User: My target is a RelE/ParE family toxin from Priestia: MLEILYYADSRGCQPVLDWVKEMKKYEPAVWRKFYQLQIMLMENGQLIQQGKIKRDDIKKLKGTDDIWQLRVKDDRVLCFYYANEAIVFTNHFRKKQNSTPQSEIDRAENRKEEYEAKKSLNPTQSNS

The starting binder is a nanobody, numbered sequentially: EVQLVESGGGLVQAGGSLRLSCVASGITFRFFSVAWYRQPPGNERDWVATIQLRSANYADSVKGRFTVSRDNAKNTLYLQMNSLEPEDTATYYCWDQFELIWGQGTLVTVSS

Predicted structure:
Amino acid sequence: MLEILYYADSRGCQPVLDWVKEMKKYEPAVWRKFYQLQIMLMENGQLIQQGKIKRDDIKKLKGTDDIWQLRVKDDRVLCFYYANEAIVFTNHFRKKQNSTPQSEIDRAENRKEEYEAKKSLNPTQSNS
Amino acid sequence: EVQLVESGGGLVQAGGSLRLSCVASGITFRFFSVAWYRQPPGNERDWVATIQLRSANYADSVKGRFTVSRDNAKNTLYLQMNSLEPEDTATYYCWDQFELIWGQGTLVTVSS
């Protein structure tokens, strides 16, 4: 199984986790869909990464540094695989067009680079 | 509905030990990322320890004295607290990051 992790900035802010807390409170159908996708990724995330399991709500974004996108109703969540052991959620946005905005891809890639750099210097502490 | 209930708190002398329990109840529960926090009297909640699928991590103030563990058959998370100090006096809370729920807390008082 894969760990589920949420990106945290230098002040400990976790934008995806904060969004999940809002969805549980105000849009429970969105929260339930994302909950089930997290379970799917925990149990089958490696098979999805390898293309052995395919879903219409999980895809790798072409032309990116291995950024993946989840479709959660009208929302999107970006993530990446880390060290064959975890999925790290980086950012979220509400869909306004068919393509993923380049600004959101850039944000995910920057947060991925930051996360990987921090892991090499400061071994894991919980993002609670 | 998932609920977390902490127990095992009480009064203990400095140098003593306690084991706290956090029992989960509900129809869907998974201990994939669960943490212990503590709130000293008059202060904010401080992170103590986290257990995930492959790791356990500790605040510097408790390393080597506290151990977090789980028993999935009992839906129970444990915090073993050894070499207790008066500064460990706090209400201890269980937090499930996946379910986004807190327990109600259990009070630990360490006397000198």
């Amino acid at each position: 199984m894969l760990e589920i992790l949420y990106y945290a900035d230098s002040r400990g802010c976790q934008p995806v986790l904060d969004w999940v807390k809002e969805m549980k409170k105000y849009e429970p159908a969105v929260w339930r869909k994302f909950y089930q996708l997290q379970i799917m990724l925990m149990e089958n995330g490696q098979l999805i990464q390898q293309g052995k399991i395919k879903r219409d709500d999980i895809k790798k974004l072409k032309g990116t540094d291995d950024i993946w996108q989840l479709r959660v109703k009208d929302d999107r969540v970006l993530c990446f695989y880390y060290a064959n052991e975890a999925i790290v959620f980086t950012n979220h946005f509400r869909k306004k067009q068919n393509s993923t905005p380049q600004s959101e891809i850039d944000r995910a890639e920057n947060r991925k680079e930051e996360y990987e750099a921090k892991k090499s210097l400061n071994p894991t502490q919980s993002n609670s | 509905e998932v609920q977390l209930v902490e127990s095992g708190g009480g009064l203990v002398q400095a140098g003593g030990s306690l084991r706290l329990s956090c029992v989960a109840s509900g129809i869907t529960f998974r201990f994939f990322s669960v943490a212990w926090y503590r709130q000293p009297p008059g202060n904010e909640r401080d992170w103590v320890a986290t257990i995930q699928l492959r790791s356990a991590n500790y605040a510097d103030s408790v390393k080597g004295r506290f151990t977090v563990s789980r028993d999935n058959a009992k839906n129970t998370l444990y915090l073993q607290m050894n070499s207790l100090e008066p500064e460990d006096t706090a209400t201890y809370y269980c937090w499930d990051q996946f379910e986004l729920i807190w327990g109600q807390g259990t009070l630990v008082t360490v006397s000198s």

How does it sit?

Advisor: The structures and binding outcomes here are all predictions, with no measurements behind them. The binder's CDR3, from Q97 to L100, lies against the target's helices around K24 and Y35. CDR1 covers the target's I39 and M42, while CDR2 meets the N-terminus at M1 and E3.

User: The first step is Q52Y with R54V. Binder Q52 grazes target E3 and L5, and R54 hydrogen-bonds to M1 and E3. Would this mature affinity?

Advisor: No, predicted affinity erodes. Y52 packs against E3 and L5, but V54 loses the bond to M1's backbone, which may outweigh the extra packing.

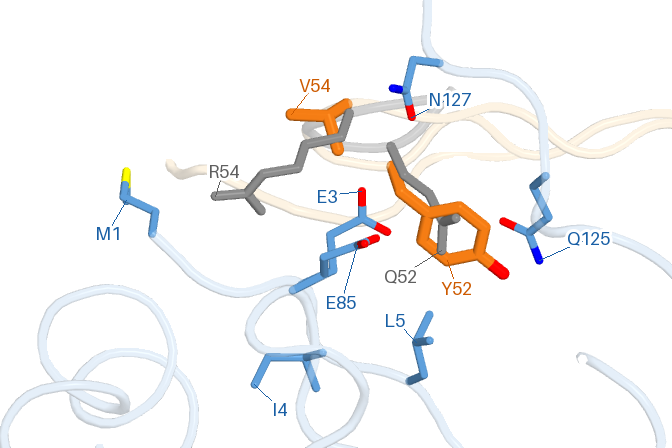
R54V and Q52Y near target M1, E3 and L5, with old side chains gray, new ones orange and target residues blue. Dashes in these pictures mark polar contacts in a single prediction; the text counts only contacts that most of the models share.

User: Do L100A and I101V weaken the interaction? L100 rests on target V20, K21 and K24, and I101 brushes K24.

Advisor: Yes, the predicted loss is large, and no reliable binding mode emerges. Alanine is probably too small to cover that patch, though I101V could contribute.

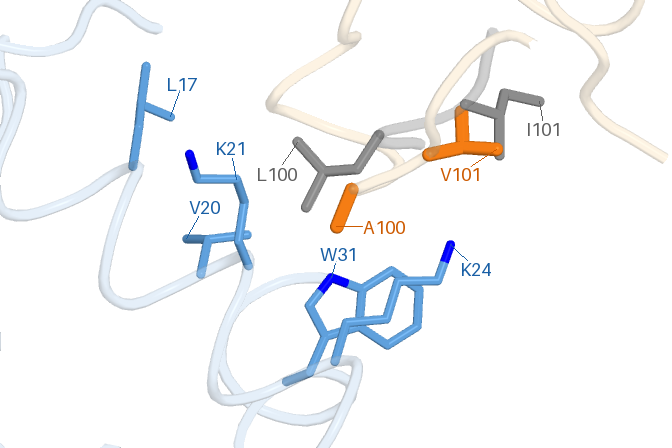
L100A and I101V beside target V20, K21 and K24.

User: Can I order F32L, Q52H and R54E without losing binding? F32 lies on target M42, Q52 skims E3 and L5, and R54 bonds to M1 and E3.

Advisor: No, binding likely drops sharply, and the placement is uncertain. A glutamate near target E3 might be repelled, but the three effects can't be separated.

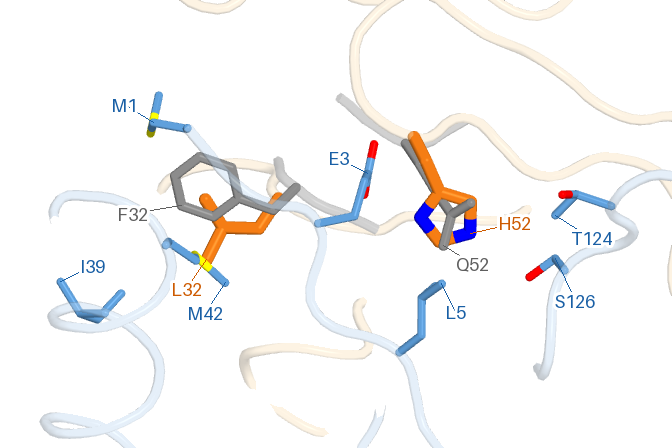
Q52H and F32L, overlaid on the parent's pose, near target E3, L5 and M42.

User: Would F32L, A35M and L53F mature affinity? F32 touches target M42, A35 has no stable contact, and L53 packs on M1 and E3, with a backbone bond to E3.

Advisor: No, modelled affinity falls. L32 still reaches M42 and M35 stays out of contact. F53 loses E3, and R54 loses its bond to M1, suggesting the ring crowds this corner.

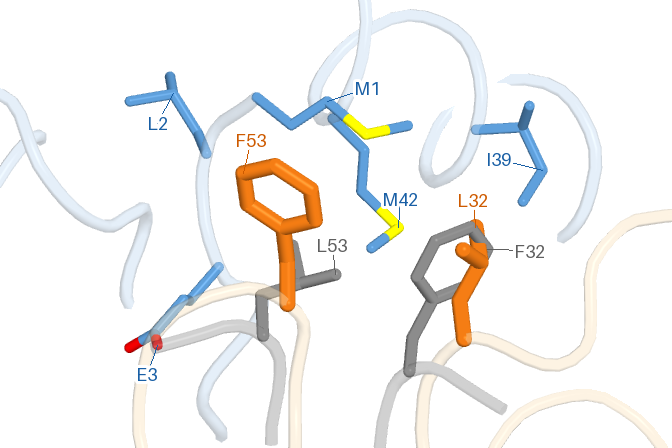
L53F and F32L near target M1, E3 and M42.

User: Do R54Q, S55D and L100F weaken the interaction? R54 holds target M1 and E3, S55 grazes E3, and L100 covers V20, K21 and K24.

Advisor: No, predicted binding is essentially unaffected, although the binder docks differently. Q54 bonds to target T124, D55 engages Y115 and K119, and F100 adds L17. These contacts may offset the lost ones. The parent stays.

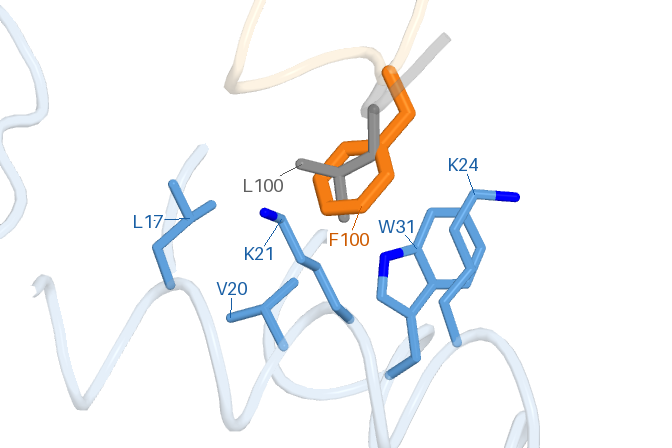
L100F near target L17, V20, K21 and K24.

User: Can I safely order N57M with L100F? N57 just reaches target S126, and L100 sits on V20, K21 and K24.

Advisor: No, expect much weaker binding. M57 meets target N127, F100 trades K24 for L17, and binder E99 loses target Y35. The ring may displace CDR3 in this pose, though N57M could also matter.

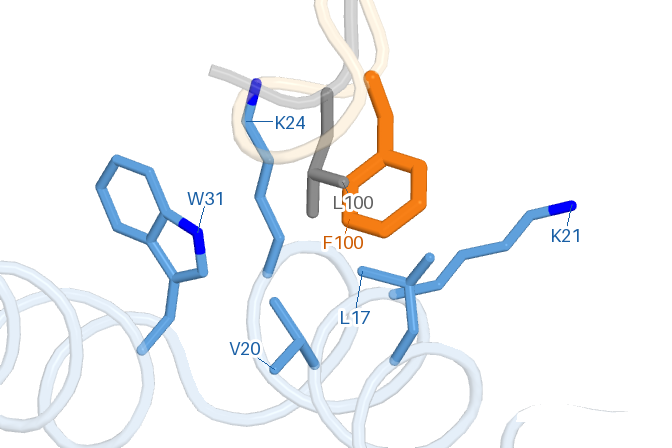
L100F beside target L17, V20, K21 and K24.

User: Would Q52R and L100I mature affinity? Q52 lightly touches target E3 and L5, and L100 lies on V20, K21 and K24.

Advisor: Yes, predicted affinity improves, and this becomes the parent. R52 packs on E3 and L5 and bonds to the backbone of target N127. I100 keeps all three contacts and adds a backbone bond to K24. Either mutation could be responsible, and arginine plausibly suits the acidic E3.

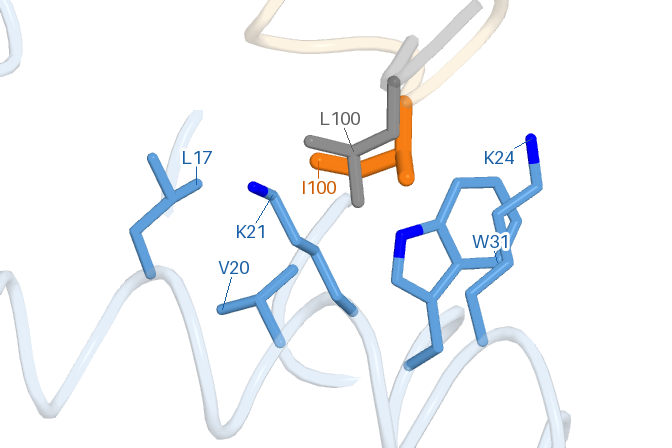
L100I against target V20, K21 and K24.

User: Do S55E and I101S weaken the interaction? S55 now has no lasting contact, and I101 grazes target K24.

Advisor: Yes, greatly, in the prediction. E55 bonds to target S126 and S101 touches nothing steadily. The binder shifts, pulling R52 off E3 and L5 and R30 off I39, which probably costs more than the new contacts return.

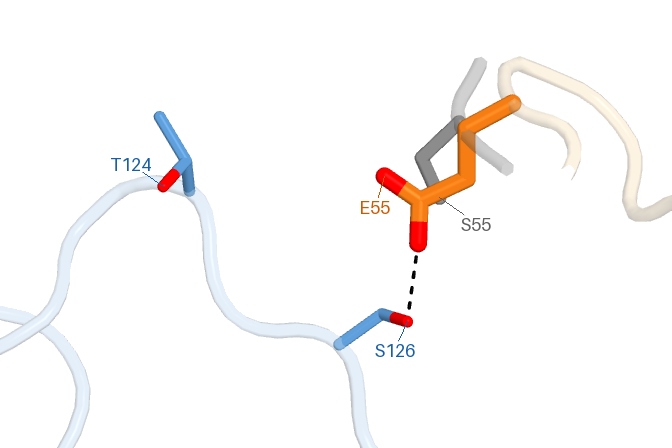
S55E near target T124 and S126.

User: Can I order L53V and I100V without worry? L53 packs on target E3, while I100 covers V20, K21 and K24 and bonds to K24.

Advisor: No, binding likely drops. V53 only skims the target, and V100 loses V20 and the backbone bond. Valine seems too short at one or both sites.

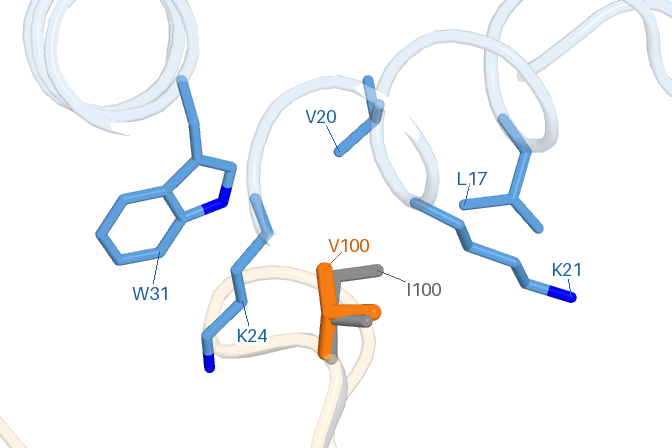
I100V near target V20, K21 and K24.

User: Would R30S, N57D and I100V mature affinity? R30 bonds to target Y35 and rests on I39, N57 bonds to S126, and I100 spans V20, K21 and K24.

Advisor: No, predicted affinity erodes badly. S30 loses its contacts, D57 only brushes target Q125, and V100 again misses V20. Losing contact in all three loops probably adds up.

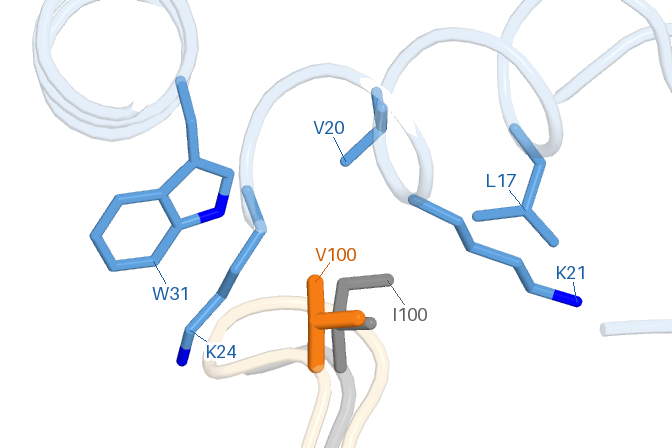
I100V beside target L17, V20, K21 and K24.

User: Do F32I, S55E and N57L weaken the interaction? F32 lies on target M42, S55 is free, and N57 bonds to S126.

Advisor: No, the modelled interaction tightens, so all three carry forward. I32 keeps M42, L57 has no stable partner, and E55 sits near the like-charged target E3. These contacts don't explain the gain. They do follow an earlier loss with S55E, so its effect may depend on its company.

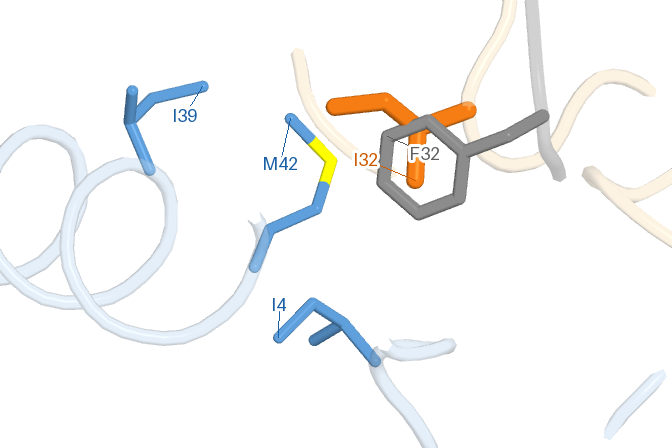
F32I near target I4, I39 and M42.

User: Can I order R54G and I100L without losing binding? R54 bonds to target M1, E3 and E85, and I100 contacts V20, K21 and K24.

Advisor: No, binding is expected to drop. L100 preserves the isoleucine's contacts, but G54 keeps none, and the binder shifts, taking I32 off target M42. Losing the arginine's hydrogen bonds is the likelier cause.

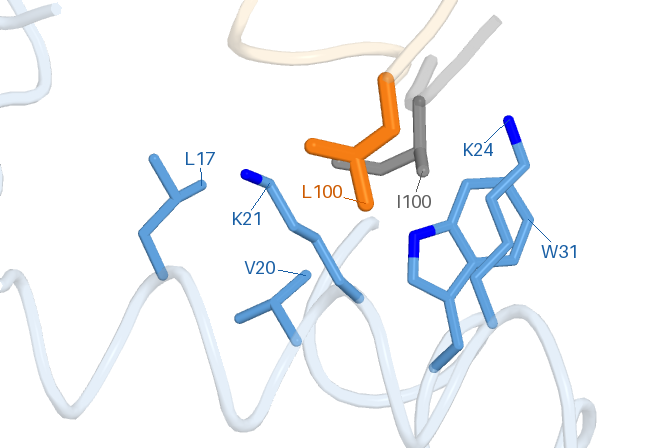
I100L against target V20, K21 and K24.

User: Would E55F and F98Y mature affinity? E55 is near target E3, and F98 packs on Y35, Q38 and I39.

Advisor: No, predicted affinity falls steeply, with no dependable docking to inspect. The tyrosine hydroxyl may fit poorly in this largely nonpolar site, or F55 may disturb CDR2.

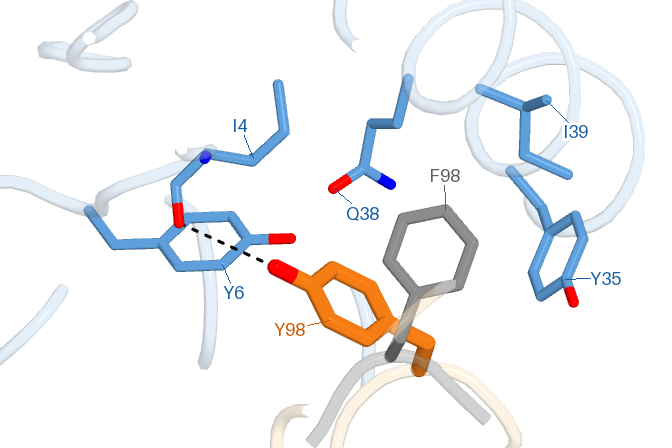
F98Y near target Y35, Q38 and I39.

User: Do L57Y and E99L weaken the interaction? L57 has no steady partner. E99 packs on and hydrogen-bonds to target Y35, and its backbone bonds to K24.

Advisor: Yes, the computed loss is large. Y57 only grazes target S126. L99 keeps K24 and packs on W31 and Y35, but its side chain cannot hydrogen-bond. Binder R30 and F98 also leave I39. Extra hydrophobic contact apparently doesn't compensate.

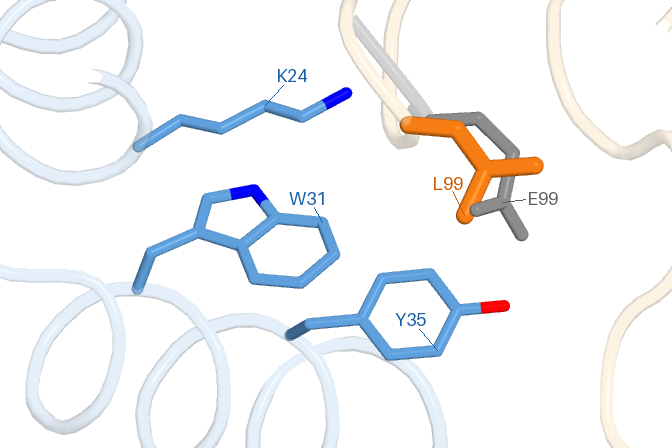
E99L among target K24, W31 and Y35.

User: Can I safely order Q97E and E99N? Q97 rests on target Y6 and L17, and E99 engages K24 and Y35.

Advisor: No, binding likely declines. E97 keeps the same contacts, and N99 keeps both hydrogen bonds but no longer packs on Y35. Glutamate's length may matter at 99, or a charge beside L17 may be costly.

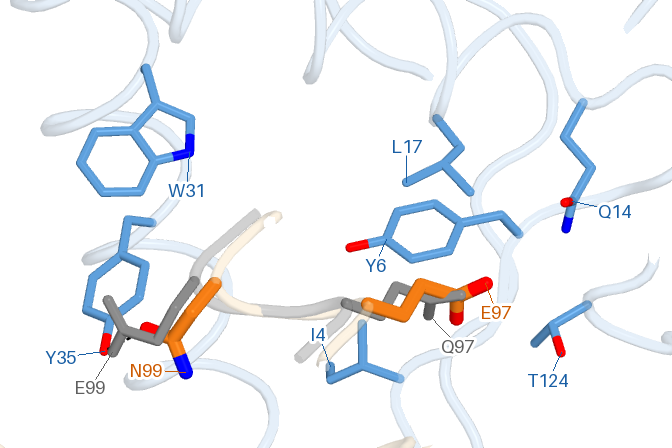
Q97E and E99N near target Y6, L17 and Y35.

User: Would F31L and F98L mature affinity? F31 has no stable contact, and F98 lies on target Y35, Q38 and I39.

Advisor: Yes, predicted affinity rises, and both are kept. L31 remains free, while L98 packs on Y35, Q38 and M42. The binder shifts, bringing its F29 onto target I39 and M42 and its W47 onto S128. Smaller side chains may let it settle differently, though neither mutation is isolated.

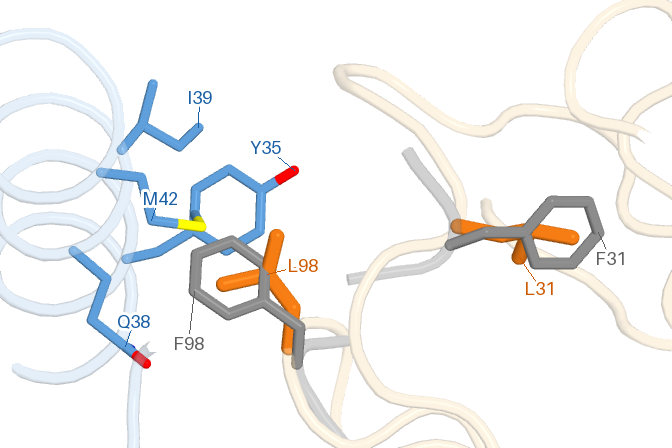
F98L and F31L near target Y35, Q38, I39 and M42.

User: Which design is best overall?

Advisor: That last one, with F31L, F32I, Q52R, S55E, N57L, F98L and L100I. It is predicted to bind far better than the start, with a confidently modelled interface: EVQLVESGGGLVQAGGSLRLSCVASGITFRLISVAWYRQPPGNERDWVATIRLREALYADSVKGRFTVSRDNAKNTLYLQMNSLEPEDTATYYCWDQLEIIWGQGTLVTVSS

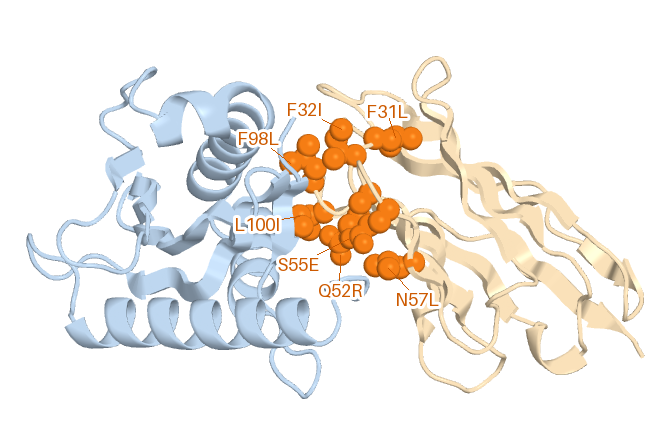
The whole final complex, with the target pale blue, the binder pale orange and the mutated side chains as orange spheres.

User: What does this target want from a binder?

Advisor: The predictions favor nonpolar cover for its helices, with binder F29, I32 and L98 spread over target Y35, I39 and M42, and I100 on V20, K21 and K24. Between these patches, they favor E99, which both packs on and hydrogen-bonds to Y35. At the target's N-terminus, they favor L53 flanked by R52 and R54, whose long, basic side chains reach backbone groups near the acidic E3 and E85.

They disfavor alanine or valine at 100, replacing L53 or E99, and stripping R54 of its bonds without new partners. Designs adding aromatic rings at the interface are never predicted to improve. Every step combines mutations, so each preference for a single position remains an inference.